Biochemist: The target is a bacterial ArsR/SmtB family transcription factor.

Its sequence is: MKKSIVKNEDVLDEVALSISERDVELISSALTSPRRLQILKDVGAASGPYACTAISQSLQISAATLSYHIKELERAGLVEVIRDGKFMLLTLKREVLRAYAGYLSGF

The starting minibinder is: MRGKLIELRSFFRGIRALAEAKGDDPMVEHAGFILGDIRKAMAVVDSKTPQQTRNEIREALGASISFAADPEIKARAQAFKAKILN

Computed backbone of the complex, before any changes:
């Protein structure tokens, strides 16, 4: 069996993401909040890391309240938090969201 | 209402120090965001009604109570909320 075939399968396996029942529970809980859902939509629509200050302005919530919601999203694995000095940036973990959608659509 | 914001600032400086001593890095960061919120609130306190400032204080403490994992920090925030908003 050729190394190139194994490499190609490894690349596909690296893109594929499995999701546990525990992950499903955390993601489902995080998505119960309309504010957390809107955060995900805004971050997902951005062309790169998205600033938390922009989210606070858009949702008209304090930094403290947003910090709580970001912690819940991060705990669910739905966002990655990039800390740059006093700035906090978010990126959407699309592979996790796709795996969750696949889980639901496989019922 | 500036006096209450000064009390709130002192409280969260204390929470940050306590969180640092406990190695609770998420709470240290959270307290930093609250202290930033307080700075902004103090800058415009004279242009707000007392009720608006009370609502901001309630929100900051409510957010922290929900955020806190450490039972001591949670209890201190609950007690302070009861004290400062009476």

Structural biologist: All structures and outcomes here are computed rather than measured, reflecting how a structure prediction model rates each variant's interface.

Biochemist: What does Ser66Gly do in the binder's third helix?

Structural biologist: Predicted affinity rises, making this the running best. Ser66 rests against the target's Tyr68, whereas glycine only grazes it. Glycine usually costs helix stability, so the gain may come from leaving more room for the bulky ring.

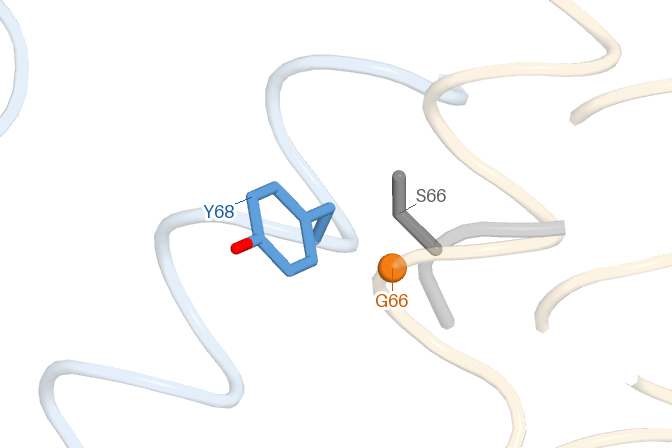
Ser66Gly beside target Tyr68, with the old side chain in gray, the new residue in orange and target residues in blue. Only one of the repeated predictions is pictured each time, with dashes for its possible hydrogen bonds; the description keeps to bonds found in a majority of the models.

Biochemist: And Gly66Pro at the same position?

Structural biologist: Predicted affinity falls sharply, so glycine stays. Gly66 lies just within reach of target Tyr68, but the proline variant cannot be placed reliably. Proline lacks the backbone NH that a helix needs and probably distorts this stretch.

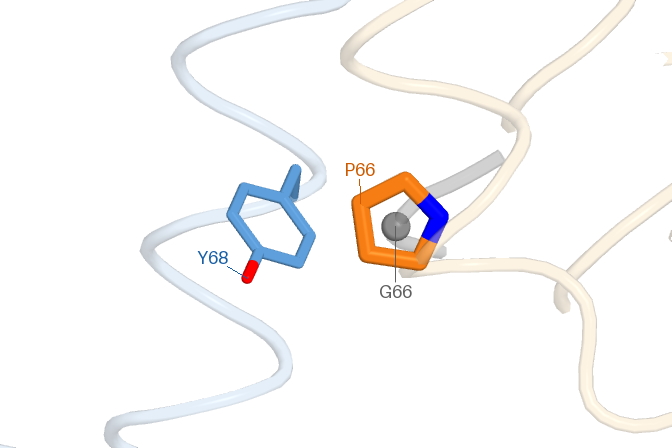
Gly66Pro overlaid on the earlier pose, near target Tyr68.

Biochemist: What about Asp37Glu in the second helix with Ala63Ser in the third?

Structural biologist: The pair is predicted to impair binding. Asp37 hydrogen-bonds to the backbone of target Ala63 and Ala64, while the binder's own Ala63 sits against target Ala64. The variant docks differently: Glu37 forms a salt bridge with target Arg35, and Ser63 only brushes target Ala64, Thr65 and Tyr68. Glutamate may be too long for the backbone site, though either replacement could be responsible.

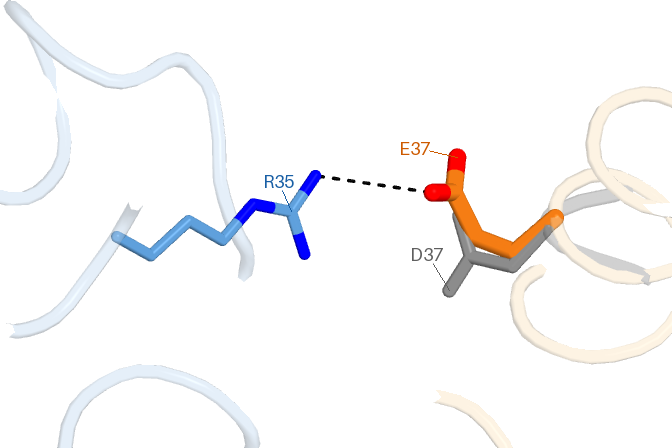
Asp37Glu and target Arg35, with the old binder overlaid on the new pose.

Biochemist: How do His30Met and Phe67Thr fare together?

Structural biologist: They are far inferior by the score, with no dependable binding arrangement. His30, in the second helix, touches target Ala64 and hydrogen-bonds to target Ser67. The binder's Phe67, in the third, lies against target Ser67, Tyr68 and Lys71. Methionine is a poor hydrogen-bonding partner and threonine covers much less surface than a ring, so both may contribute.

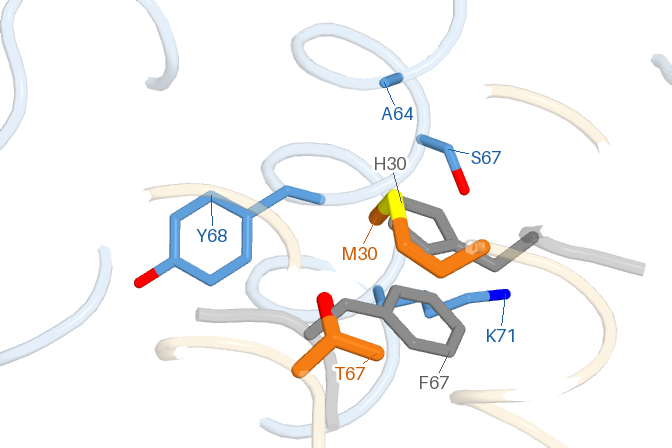
His30Met and Phe67Thr with target Ala64, Ser67, Tyr68 and Lys71.

Biochemist: What happens with Glu29Phe in the second helix?

Structural biologist: Predicted affinity is much lower, and the binder's placement becomes uncertain. Glu29 forms a salt bridge with target Arg83. An uncharged ring cannot keep that pairing, which likely explains the loss.

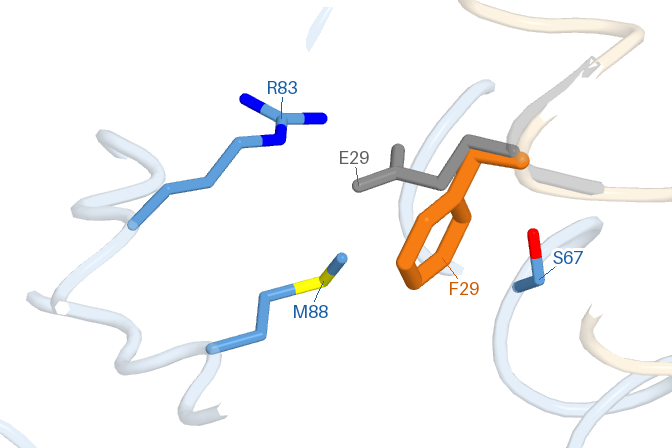
Glu29Phe superimposed on the earlier pose, with target Ser67, Arg83 and Met88.

Biochemist: And Phe33Leu, one turn along?

Structural biologist: It is predicted to be strongly deleterious. Phe33 spans target Ala63, Ser67 and Met88, while leucine retains only the alanine contact. Hydrophobicity alone seems insufficient without the ring's reach and broad face.

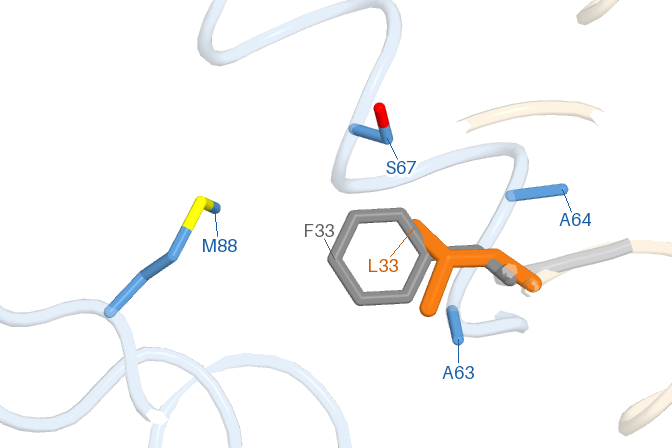
Phe33Leu among target Ala63, Ala64, Ser67 and Met88.

Biochemist: What if Asp37Glu comes with Val44Ser, later in that helix?

Structural biologist: Predicted affinity falls steeply, and no convincing complex emerges. Lengthening Asp37 may again disturb its hydrogen bonds to the target backbone. Val44 has no consistent target contact, but serine there could affect the binder's fold, so the effects cannot be separated.

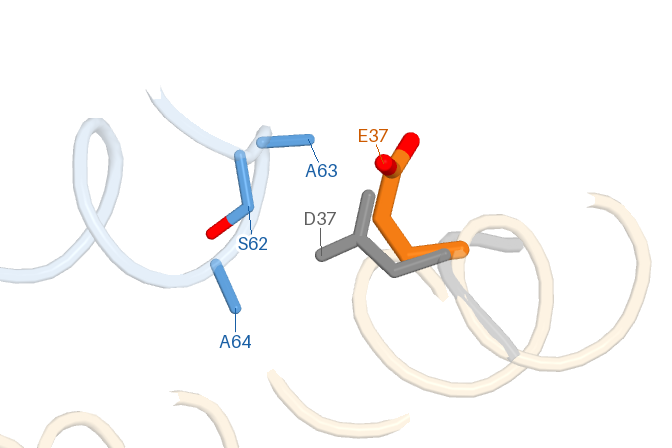
Asp37Glu overlaid on the earlier pose, beside target Ser62, Ala63 and Ala64.

Biochemist: How does Phe67Ile compare with the running best?

Structural biologist: It is far inferior by the score. Phenylalanine covers target Ser67, Tyr68 and Lys71, while the isoleucine variant has no trustworthy placement. Like threonine, isoleucine is shorter and branches close to the backbone, and this single replacement suggests that the flat ring matters.

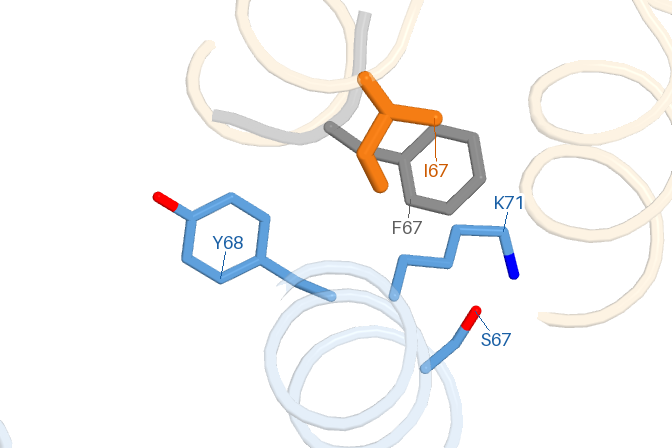
Phe67Ile with target Ser67, Tyr68 and Lys71.

Biochemist: What about Asp37Ile with Glu59Ser?

Structural biologist: Together they are predicted to impair binding severely, leaving the docking unresolved. Isoleucine's side chain cannot accept Asp37's hydrogen bonds. Glu59, in the third helix, hydrogen-bonds to target Ser62 and Thr65 in the starting design, and serine may be too short to reach them. Either loss could matter.

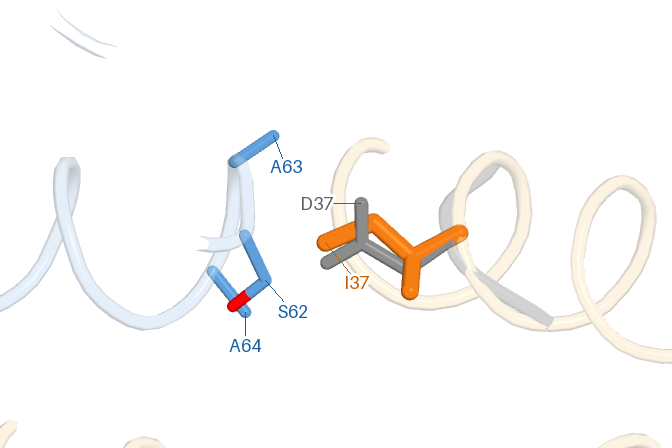
Asp37Ile placed on the earlier pose, near target Ser62, Ala63 and Ala64.

Biochemist: And Pro26Asp with Ala69Asp?

Structural biologist: Predicted affinity is higher, and both join Gly66 in the running best. Ala69, in the loop after the third helix, has no regular target partner, but Asp69 forms salt bridges with target Lys71 and Arg75. Position 26, early in the second helix, shows no persistent contact before or after in this comparison. The new charge pairing is a plausible cause, although neither replacement is tested alone.

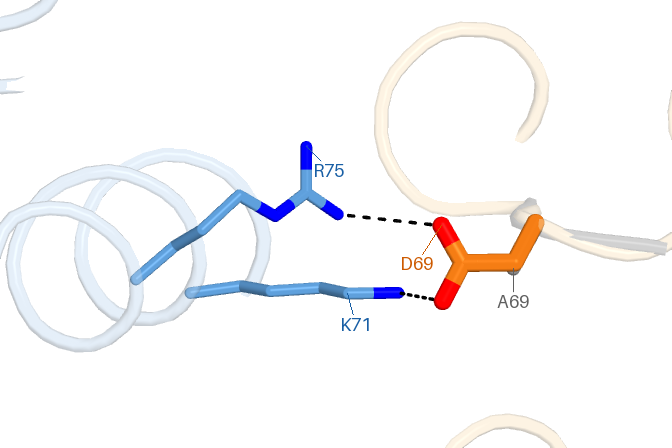
Ala69Asp with target Lys71 and Arg75.

Biochemist: What follows from Glu29Leu and Asp69Lys?

Structural biologist: Predicted affinity is far lower, with no reliable pose. Leucine removes the charge that pairs with target Arg83, and lysine puts a positive charge where Asp69 meets target Lys71 and Arg75. Both plausibly work against this basic surface.

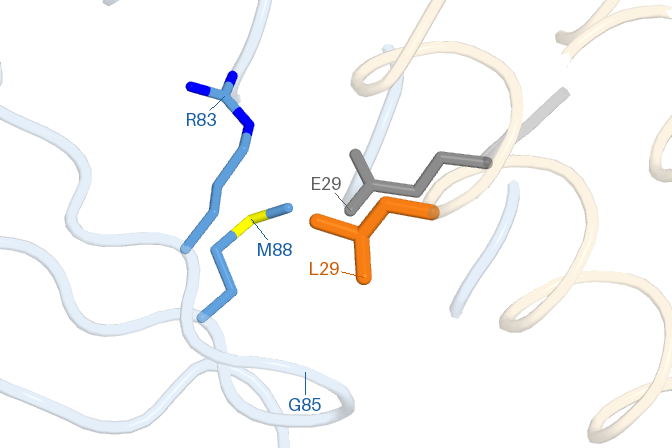
Glu29Leu with target Arg83, Gly85 and Met88.

Biochemist: How about His30Gln with Ile34Phe?

Structural biologist: That combination is predicted to be highly deleterious, and its contacts cannot be assigned with confidence. His30 and Ile34 both lean on target Ala64 from the second helix. Glutamine may miss histidine's hydrogen bond to target Ser67, or phenylalanine may crowd the alanine.

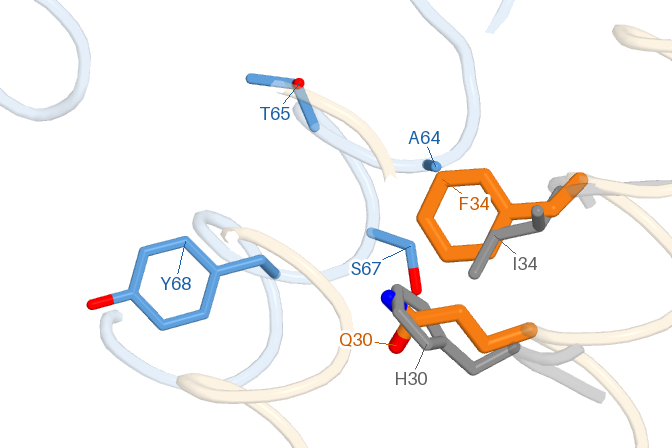
His30Gln and Ile34Phe overlaid on the earlier pose, with target Ala64, Thr65, Ser67 and Tyr68.

Biochemist: And Ile34Val?

Structural biologist: It is predicted to improve binding and is carried into the running best. Both side chains nestle against target Ala64, so the contacts do not explain the gain. Valine, one carbon smaller, may simply fit more comfortably.

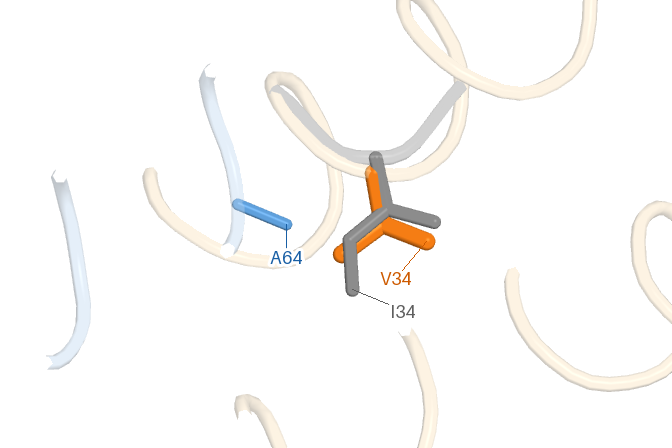
Ile34Val beside target Ala64.

Biochemist: What does Ala68Asp do in the loop?

Structural biologist: Predicted affinity falls, so alanine stays. Neither residue engages the target consistently, but neighboring Asp69 loses its salt bridge to target Lys71. The larger, charged side chain may shift the loop or repel its neighbor.

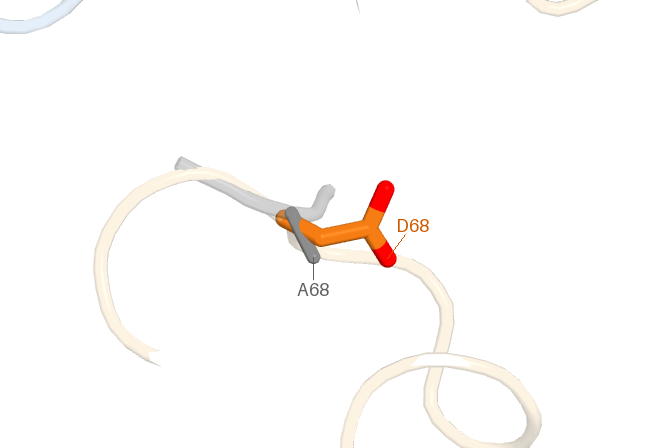
Ala68Asp, with no target residue near enough to draw.

Biochemist: What about Asp37Pro?

Structural biologist: By the score it is far inferior, and the model finds no clear way to dock it. Proline cannot reproduce aspartate's hydrogen bonds to the backbone of target Ala63 and Ala64, and it may also kink the second helix.

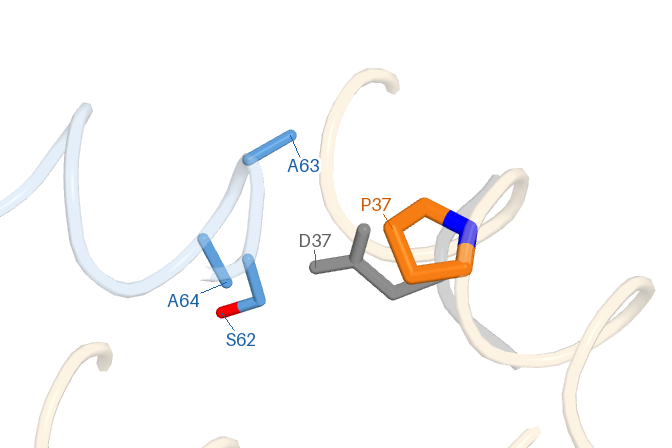
Asp37Pro superimposed on the earlier pose, with target Ser62, Ala63 and Ala64.

Biochemist: How does His30Thr fare?

Structural biologist: Predicted affinity falls a long way, and the pose becomes doubtful. Threonine can hydrogen-bond, but it is probably too short to reach target Ser67 while touching Ala64, as histidine does. Here, losing His30 is enough by itself to produce a large drop.

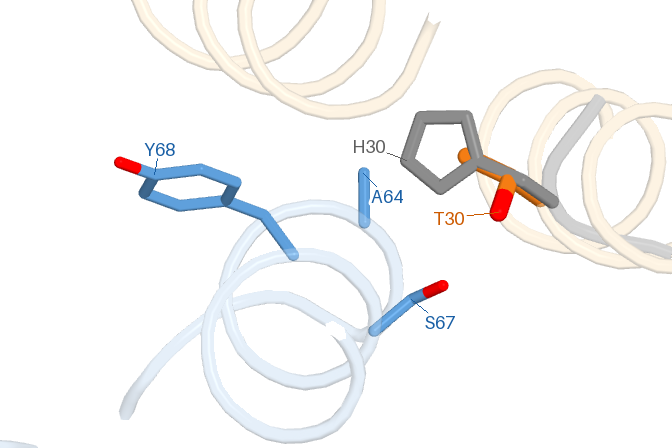
His30Thr placed on the earlier pose, near target Ala64, Ser67 and Tyr68.

Biochemist: And Phe33Tyr with Val34Met?

Structural biologist: Predicted affinity is lower. Tyr33 keeps the ring's contacts with target Ala63, Ser67 and Met88 and adds Ala64, which Met34 touches as valine does. Elsewhere, Asp37 gains a hydrogen bond to target Ser62, Glu59 trades its hydrogen bond to target Thr65 for a salt bridge with target Arg35, and the binder's Ala63 moves from target Ala64 to Tyr68. The bulkier pair seems to nudge the interface into a poorer fit despite the new contacts.

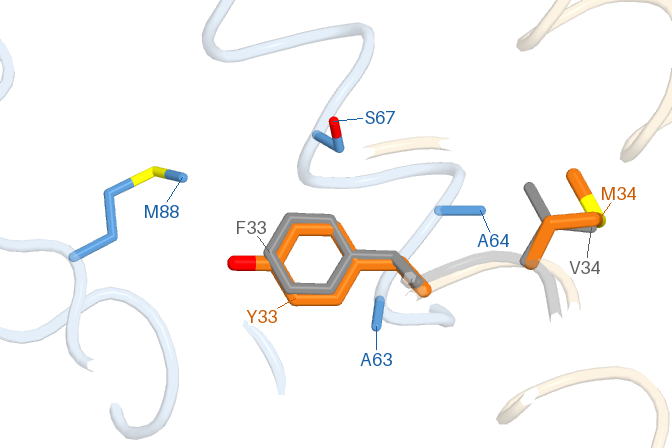
Phe33Tyr and Val34Met with target Ala63, Ala64, Ser67 and Met88.

Biochemist: What happens with Ala68Leu?

Structural biologist: It is predicted to impair binding greatly, with no credible placement. Ala68 has no lasting target contact, so the interface offers no direct explanation. Since aspartate also does worse, this loop position may need a small residue.

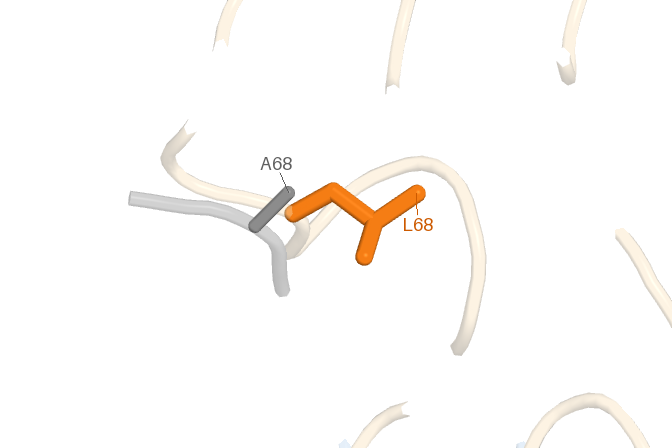
Ala68Leu overlaid on the earlier pose, with no target residue close enough to show.

Biochemist: Which design ranks highest overall?

Structural biologist: The one carrying Pro26Asp, Ile34Val, Ser66Gly and Ala69Asp. Its predicted affinity is far higher than the starting design's, and its interface is modelled with confidence.

Its sequence is: MRGKLIELRSFFRGIRALAEAKGDDDMVEHAGFVLGDIRKAMAVVDSKTPQQTRNEIREALGASIGFADDPEIKARAQAFKAKILN

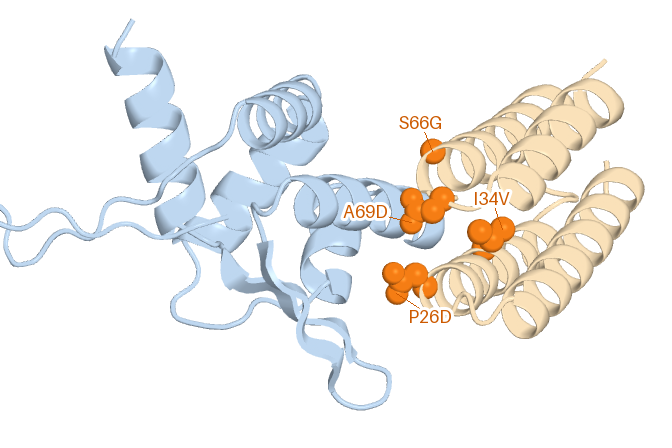
The final complex, with the target in pale blue, the binder in pale orange and side chains that differ from the start as orange spheres.

Biochemist: So what does this target want from a binder?

Structural biologist: The predictions favor close packing against the target helix bearing Ala63, Ala64, Ser67 and Tyr68. On the binder, that means phenylalanines at 33 and 67 for broad coverage, histidine at 30 to hydrogen-bond with target Ser67, and a short aspartate at 37 to meet the target backbone. Compact residues are preferred nearby: valine at 34, glycine at 66 and alanine at 68. The binder's Ala63 and Glu59 also contact this helix, though neither is tested alone.

Around that core, the predictions favor acids facing basic partners: Glu29 for target Arg83, and Asp69 for target Lys71 and Arg75. In the final model Asp26 also pairs with target Lys71, but it lies near the like-charged target Glu74, so its value is uncertain.

They disfavor proline at 37 or 66, aliphatic substitutes for the aromatic rings, extra bulk at 68 and possibly 34, and removing or reversing the paired charges.